Antibody design against a PadR family regulator

This site on a transcription regulator PadR N-terminal domain-containing protein posed a mixed chemical problem. An antibody Fv had to meet charged side chains, exposed loop backbone and small nonpolar patches on helices, while compensating for the water stripped from polar groups. All structures and binding outcomes here were computed, and nothing was measured.

Target: MTEQMQVQLKKGALEMCVLALLARGESYAYEIASALSSGVGMGEGTIYPLMRRMQDDKLVETRLAESNSGPPRKYYRLTAAGRSAFAAQKREWRAFTTAVDTLLGER

Starting design: VH: QVQLVQSGAEVKKPGASVKVSCKAFGYNFLDYALHWVRQAPGQGLEWVGWIELHDGTTNYAQKFQGRVTMTRDTSISTAYMELSRLRSDDTAVYYCARLISIAAQEYIWGQGTMVTVSS VL: DIQMTQSPSSVSASVGDRVTIACRASESIVLFLNWYQQRPGKAPQLLIYAISKLLSGVPSRFSGSGSGTDFTLTINSLQPEDFATYYCQQDDIESWTFGGGTKLEIK

Structure prediction before any mutation:
């Protein structure tokens, strides 16, 4: 099925995508999930467990922010380790995609 | 309050260099990349490059490679853009800009620095 | 490098009109296509991020849409304060690219 194949291809880069979003600025979890859902088509069920794991790995940190219009919201930002991981993952991704493009005949 | 404040206007002769500063207030200076954008009179916006403030890594638009140097001084929360071998078509307002929070929707630009290059 | 082509370069319209501004990219843009408003003598101000999300405080008469290479900014019921120049911008983490701008003039 074409949709399931797309999901498998996208999962390999999801952590890097979260790091990329948070490198732009801190964000609430629903904004991250919304951005990845719109941008790369990944559902919330995949993204929130990933965010939890990244926090456990100390790549991101959180704080609760009060909201006048609803329950408190979890606010994510990169740690120093998260910034280092992003730089390394970006380098590795570029090397990998260059190699794949060469093998596919696209360069 | 989050704010970027730039140095004042400069008048330069062709062949000289200019160094524009951008000082940050009200947030952690090191968290995000800072971009430089210029706008010639009556023209559109042109991206010059960025600097990662935490480690000093830079990336410059190809047009400016070899003429632009971006640096920062973390002790005074200030970023710099230096453009050398100035030409008359470098006359522009130069802006620093950064995204500091998507969730809080805090996208900030400095007020701009006019650089005039004339004989 | 992505090229961004904006049209029209200028448009004249009356208060109350609906105005549509187009932006075409030379390559697909997945997520971060932004729209800025710039009043004479002022720095650009972000209106819309992530294709269609309005920045807080931006009037609801502004909307963004599009996907792939084709994007639009729409202003419903034009107001006198909307007289400005509008830029689309691709925010690639490696670089920024701006469209050429659209000057909105009020008849």
């Amino acid at each position: 099925m074409t949709e399931q194949m797309q999901v498998q291809l996208k999962k390999g880069a999801l952590e890097m995508c979260v790091l990329a979003l948070l490198a732009r600025g801190e964000s609430y979890a629903y904004e991250i999930a919304s951005a990845l859902s719109s941008g790369v088509g990944m559902g919330e069920g995949t993204i929130y467990p990933l965010m939890r794991r990244m926090q456990d790995d100390k790549l991101v940190e959180t704080r609760l922010a009060e909201s006048n219009s609803g329950p408190p919201r979890k606010y994510y930002r990169l740690t120093a380790a998260g910034r280092s991981a992003f730089a390394a993952q970006k380098r590795e991704w570029r090397a990998f995609t260059t190699a794949v493009d060469t093998l596919l005949g696209e360069r | 309050q989050v704010q970027l404040v730039q140095s004042g206007a400069e008048v330069k002769k062709p062949g000289a260099s200019v160094k524009v500063s951008c000082k940050a207030f009200g947030y952690n200076f090191l968290d995000y990349a800072l971009h430089w954008v210029r706008q010639a009179p009556g023209q559109g916006l042109e991206w010059v490059g960025w600097i990662e403030l935490h480690d000093g890594t830079t990336n410059y638009a190809q047009k400016f490679q070899g003429r632009v140097t971006m640096t920062r001084d973390t002790s005074i929360s200030t970023a710099y853009m230096e453009l050398s071998r100035l030409r008359s078509d470098d006359t522009a307002v130069y802006y620093c800009a950064r995204l500091i929070s998507i969730a809080a929707q805090e996208y900030i630009w400095g007020q701009g620095t006019m650089v005039t290059v004339s004989s | 490098d992505i090229q961004m082509t904006q049209s029209p370069s200028s448009v004249s319209a009356s208060v109350g009109d609906r105005v549509t501004i187009a932006c075409r990219a030379s390559e697909s843009i997945v997520l971060f296509l932004n729209w800025y408003q710039q009043r004479p003598g002022k720095a650009p101000q972000l209106l819309i991020y992530a294709i269609s999300k309005l920045l807080s405080g931006v009037p609801s008469r502004f909307s963004g849409s599009g996907s792939g290479t084709d994007f639009t900014l729409t202003i419903n019921s034009l107001q006198p304060e909307d007289f400005a120049t509008y830029y689309c911008q691709q925010d690639d983490i490696e670089s920024w690219t701006f469209g050429g701008g659209t000057k909105l003039e009020i008849k």

The prefixes H: and L: mark the heavy and light chains, each numbered sequentially, and target residues carry no prefix. Each mutant was compared with its parent, the best design up to that point.

1. Changing H:aspartate 31 to proline, H:tyrosine 32 to threonine, L:leucine 31 to isoleucine and L:isoleucine 93 to leucine gave a large predicted loss. In the parent, H:Asp31 formed a salt bridge with Arg77, H:Tyr32 hydrogen-bonded to the Glu26 backbone, and L:Ile93 lay against Ala20, Arg24 and Phe86. Removing the charge and ring may have hurt, but the mutant could not be placed reliably.

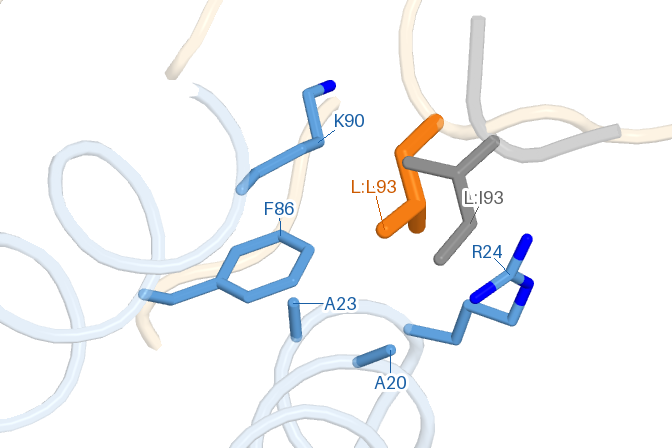
L:isoleucine 93 to leucine near Ala20, Arg24 and Phe86, with the old side chain gray, the new one orange and target residues blue. Only one of the repeated predictions is pictured each time, with dashes for its possible hydrogen bonds; some don't hold up in repeat predictions, and the text doesn't count them.

2. With H:leucine 99 to methionine, H:isoleucine 102 to valine and L:isoleucine 93 to leucine, predicted binding was reduced. H:Leu99 had rested on Arg24, and H:Ile102 had paired backbone to backbone with Glu26. All the replacements stayed nonpolar, suggesting that shape mattered, though the new pose was uncertain.

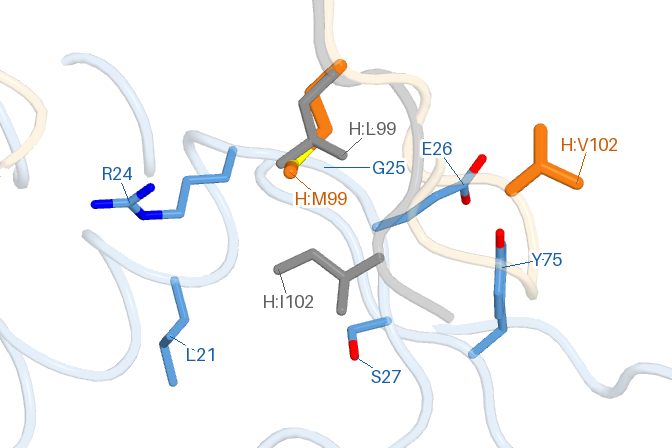
H:isoleucine 102 to valine and H:leucine 99 to methionine, overlaid on the parent pose near Arg24, Glu26 and Ser27.

3. Predicted binding was improved by H:leucine 30 to threonine, H:histidine 54 to phenylalanine and L:glutamate 94 to aspartate. Where histidine had only grazed Arg83, H:Phe54 packed against Arg83 and Ser84, and H:Asp31 gained packing and a salt bridge with Arg83. L:Asp94 preserved the bridges to Lys90 and Arg94. Better enclosure of Arg83 was a plausible cause, although no replacement was tested alone. This mutant became the parent.

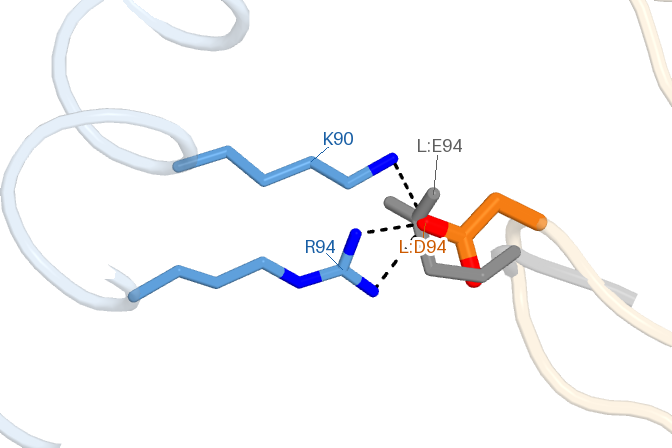
L:glutamate 94 to aspartate beside Lys90 and Arg94.

4. Together, H:phenylalanine 54 to serine, H:alanine 103 to arginine, L:aspartate 91 to glutamate and L:aspartate 94 to glutamine were predicted to destabilize the complex greatly. They removed the ring on Arg83 and the charge facing Lys90 and Arg94. Either could have mattered, but no dependable pose emerged.

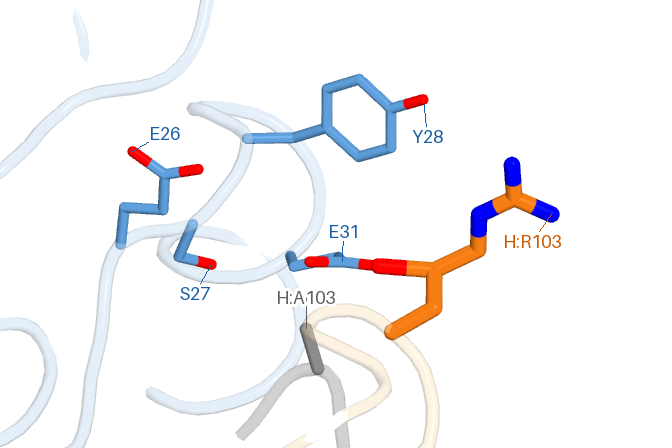
H:alanine 103 to arginine near Glu26, Ser27, Tyr28 and Glu31.

5. A predicted loss followed H:aspartate 31 to glycine, H:tryptophan 50 to leucine and H:phenylalanine 54 to tyrosine. Glycine kept the backbone hydrogen bond to Arg83 but could not supply the salt bridge, and tyrosine packed against Arg83 without Ser84. L:Asp94 also lost its bridge to Arg94, so poorer charge pairing probably contributed.

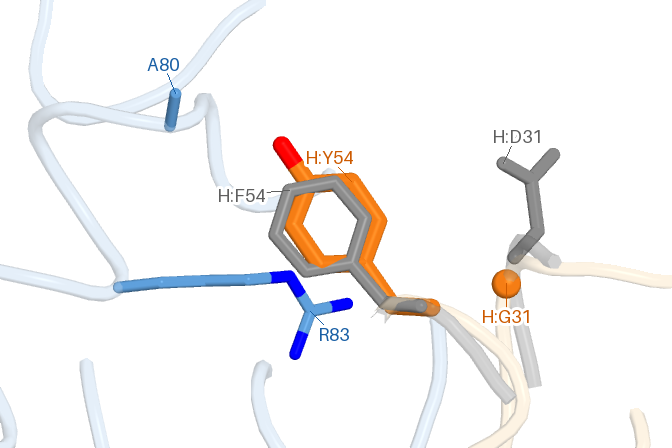
H:phenylalanine 54 to tyrosine and H:aspartate 31 to glycine near Ala80 and Arg83, with the parent overlaid on the new pose.

6. Combining H:aspartate 55 to methionine, H:alanine 103 to lysine and H:glutamine 105 to methionine reduced predicted binding. H:Met55 reached Arg83 and H:Lys103 met Glu31 and Ser34, but the hydrogen bond from H:Gln105 to Tyr75 disappeared. The binder shifted, taking H:Asp31 from Arg83 to Glu26, where it gained a backbone hydrogen bond but faced a like charge. The new contacts apparently did not repay these costs.

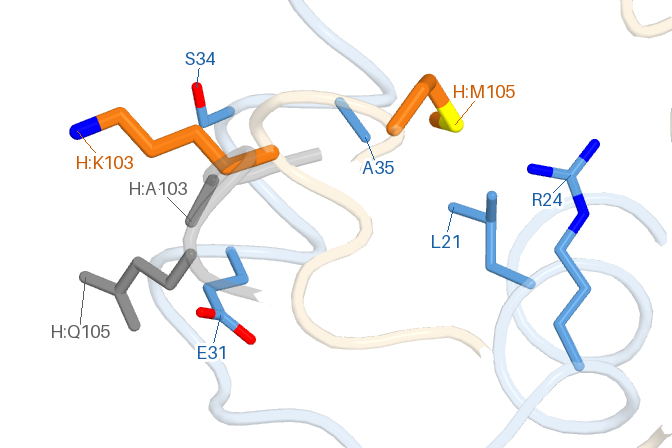
H:alanine 103 to lysine and H:glutamine 105 to methionine near Glu31, Ser34 and Ala35, with the parent overlaid on the new pose.

7. The pair H:leucine 99 to glutamine and L:aspartate 91 to glutamate was predicted to stabilize the complex. H:Gln99 still lay against Arg24, and L:Glu91 kept the salt bridge to it without the backbone hydrogen bond. An amide may have suited this charged neighborhood, but some packing was lost elsewhere and the contacts did not explain the gain. Both replacements were carried forward.

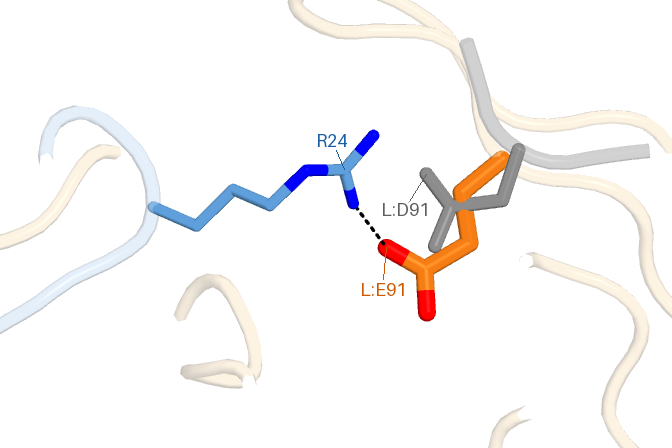
L:aspartate 91 to glutamate beside Arg24.

8. Predicted binding was sharply reduced by L:leucine 31 to glycine and L:phenylalanine 32 to tyrosine. The leucine had covered Ala35, and the phenylalanine Leu21 and Arg24. Lost packing or an awkwardly buried hydroxyl were possible causes, but the model was too uncertain to tell.

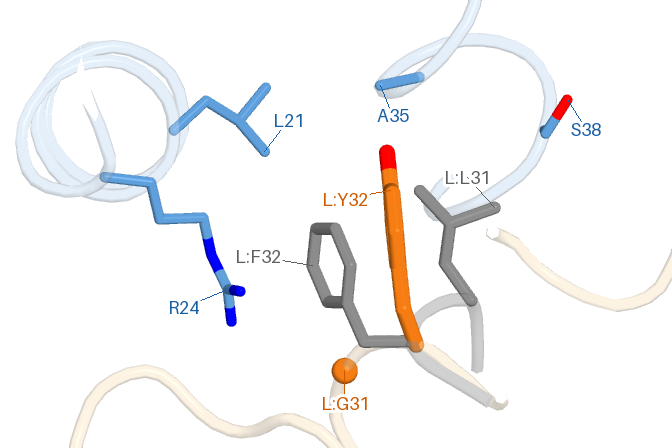
L:phenylalanine 32 to tyrosine and L:leucine 31 to glycine, overlaid on the parent pose near Leu21, Arg24 and Ala35.

9. Changing H:serine 101 to asparagine and L:leucine 31 to tyrosine brought a large predicted loss. Asparagine gave up serine's packing against Gly25. Yet L:Tyr31 hydrogen-bonded to Glu31 and lay against Ala35 and Ser38, while H:Asp31 regained its bridge to Arg77. A poorer fit at the target loop was possible, but the contacts did not account for so large a loss.

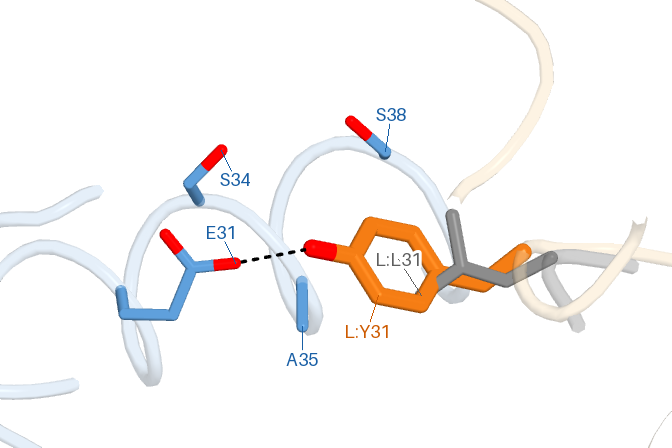
L:leucine 31 to tyrosine near Glu31, Ala35 and Ser38.

10. The mutant with H:aspartate 55 to phenylalanine, L:isoleucine 29 to valine, L:leucine 31 to isoleucine and L:glutamate 91 to aspartate showed a predicted gain. H:Phe55 packed against Arg83 and Ser84, where aspartate had made no lasting contact. L:Ile31 reached Gly39 as well as Ala35, L:Asp91 restored the backbone hydrogen bond to Arg24, and H:Asp31 added a bridge to Arg77. L:Val29 had no consistent target contact. Adding packing while keeping charge pairs probably helped, and this mutant became the parent.

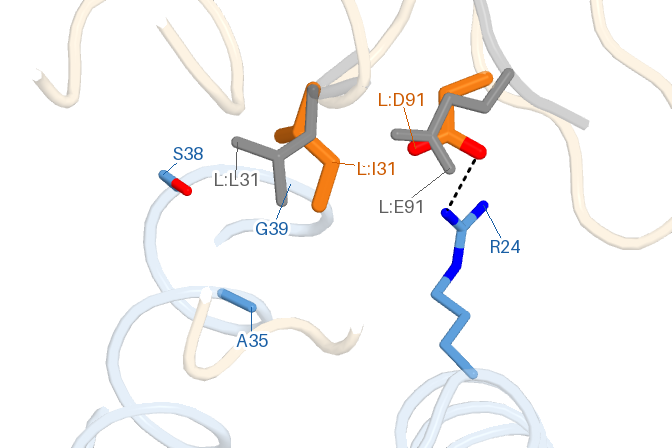
L:leucine 31 to isoleucine and L:glutamate 91 to aspartate near Arg24, Ala35 and Gly39.

11. With H:aspartate 31 to serine, H:phenylalanine 54 to tyrosine, H:phenylalanine 55 to aspartate and H:isoleucine 100 to leucine, predicted binding was reduced. The bridges to Arg77 and Arg83 vanished, as did the packing of H:Phe55 and the hydrogen bond from H:Ser101 to Glu26. H:Leu100 only brushed Arg24, as isoleucine had, so the losses around Arg83 seemed the likelier cause.

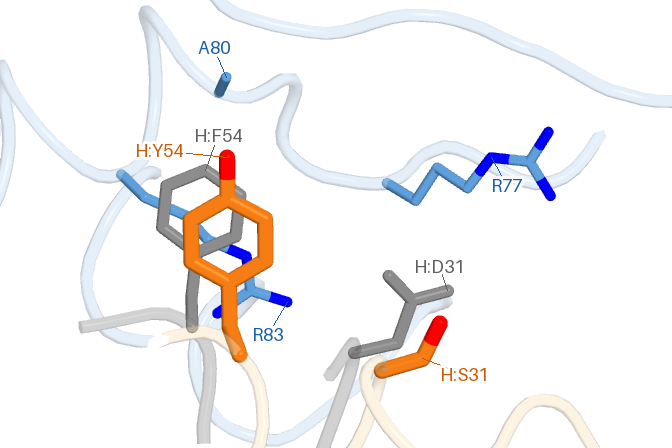
H:aspartate 31 to serine and H:phenylalanine 54 to tyrosine near Arg77, Ala80 and Arg83.

12. The replacements H:tyrosine 32 to arginine and H:serine 101 to threonine were predicted to destabilize the complex severely. Both original residues had sat against Gly25, with the serine also bonded to the Glu26 backbone. Positive charge near the target's arginines or an extra methyl against the loop may have interfered, though no trustworthy pose was obtained.

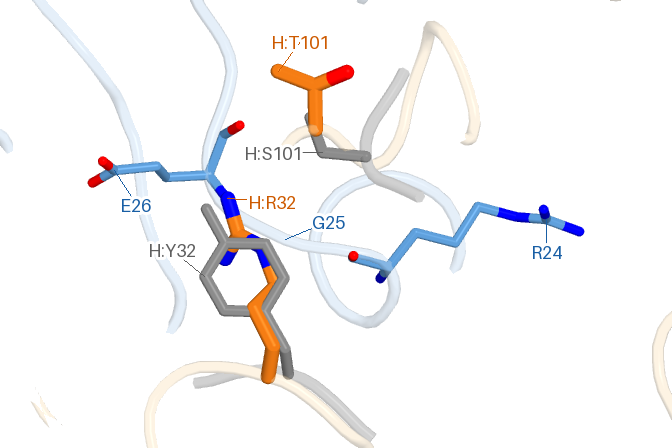
H:tyrosine 32 to arginine and H:serine 101 to threonine, overlaid on the parent pose near Arg24, Gly25 and Glu26.

13. A large predicted loss came with H:glutamine 99 to tryptophan, L:lysine 53 to tyrosine and L:aspartate 92 to tyrosine. L:Lys53 had formed a salt bridge with Glu31, and the other two residues had bordered Arg24. The mutant's placement was unresolved, so the lost charge pair and crowding around Arg24 remained tentative explanations.

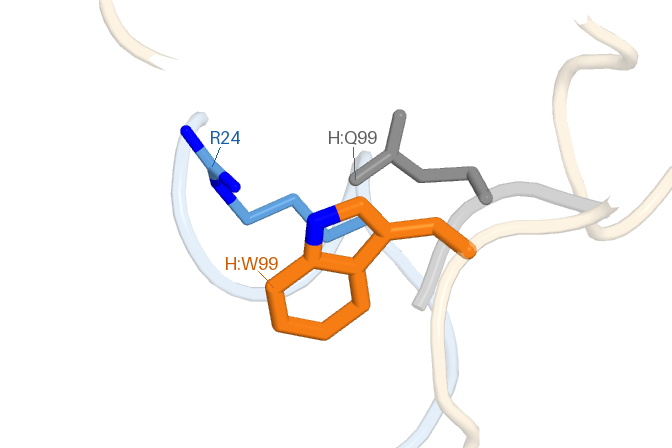
H:glutamine 99 to tryptophan, overlaid on the parent pose beside Arg24.

14. Combining H:phenylalanine 54 to aspartate, H:serine 101 to asparagine and L:aspartate 91 to glutamate greatly reduced predicted binding. No reliable pose was found. Since L:Glu91 had been tolerated in mutant 7, suspicion fell on removing the ring from Ala80 and Arg83 or enlarging the residue against Gly25.

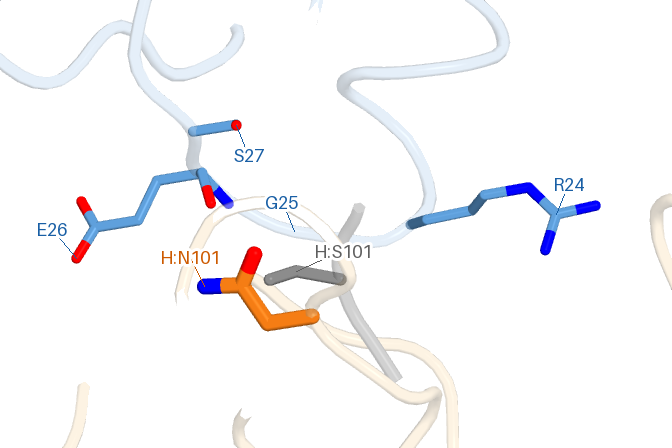
H:serine 101 to asparagine near Arg24, Gly25, Glu26 and Ser27.

15. Changing L:aspartate 91 to tyrosine and L:isoleucine 93 to glutamine produced a large predicted loss. Tyrosine could not replace the salt bridge to Arg24, and glutamine put a polar group where isoleucine had met Phe86. Both were plausible costs, but the new contacts could not be established.

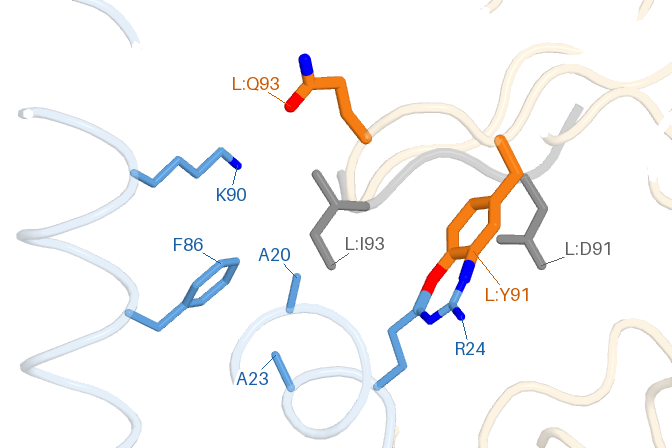
L:isoleucine 93 to glutamine and L:aspartate 91 to tyrosine near Arg24, Phe86 and Lys90.

16. The pair H:serine 101 to tyrosine and H:glutamine 105 to tyrosine was predicted to destabilize the complex. H:Tyr101 packed against Arg24 and Gly25 but lacked the hydrogen bond to Glu26. H:Tyr105 lost the bond to Tyr75 and only skimmed Tyr28, Glu31 and Arg73. Bulk appeared to be a poor substitute for these hydrogen bonds.

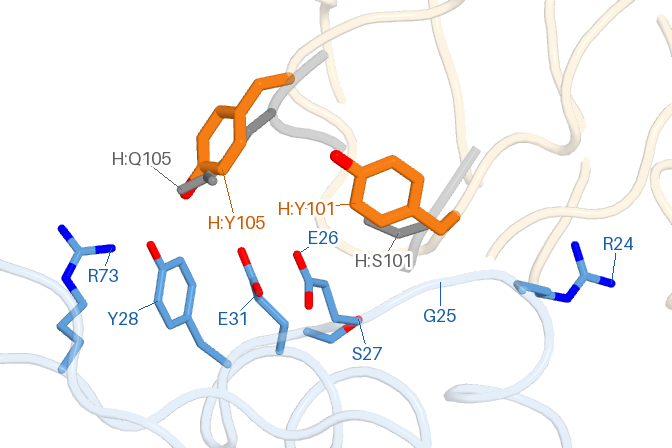
H:serine 101 to tyrosine and H:glutamine 105 to tyrosine near Arg24, Gly25, Tyr28 and Glu31.

Mutant 10 was the best design overall, with a large predicted gain over the start and a confidently modelled interface. It differed from the start by H:Thr30, H:Phe54, H:Phe55, H:Gln99, L:Val29, L:Ile31 and L:Asp94.

Final design: VH: QVQLVQSGAEVKKPGASVKVSCKAFGYNFTDYALHWVRQAPGQGLEWVGWIELFFGTTNYAQKFQGRVTMTRDTSISTAYMELSRLRSDDTAVYYCARQISIAAQEYIWGQGTMVTVSS VL: DIQMTQSPSSVSASVGDRVTIACRASESVVIFLNWYQQRPGKAPQLLIYAISKLLSGVPSRFSGSGSGTDFTLTINSLQPEDFATYYCQQDDIDSWTFGGGTKLEIK

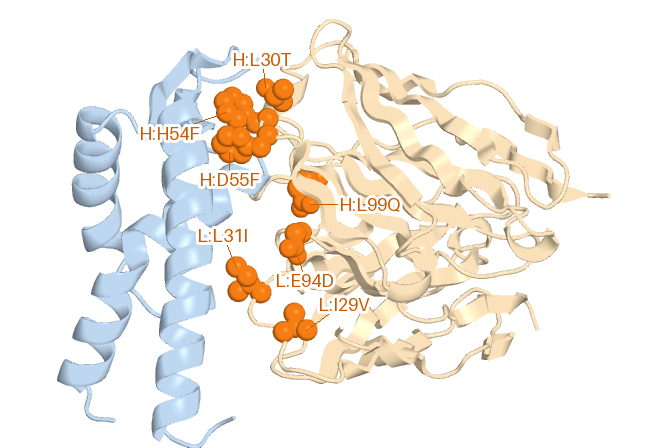
The final complex, with the target pale blue, the binder pale orange and side chains that differ from the start as orange spheres.

Because replacements always came in groups, preferences at single positions remained inferences. The predictions favored acids facing the target's basic residues: H:Asp31 at Arg77 and Arg83, aspartate or glutamate at L:91 for Arg24, and an acid at L:94 for Lys90. L:Lys53 supplied the opposite pairing with Glu31.

They also favored packing around those charges, with H:Phe54 and H:Phe55 against Arg83, and L:Phe32 and H:Gln99 against Arg24. Aliphatic side chains suited L:31 at Ala35 and Gly39, L:93 at Phe86, and H:102 at Leu21 and Ile32. Small, polar H:Ser101 fitted the Gly25 and Glu26 loop, and H:Gln105 provided a hydrogen bond to Tyr75. The predictions argued against removing the paired charges, enlarging H:101, dropping the rings at H:32 or H:54, and trading hydrogen bonds for bulk.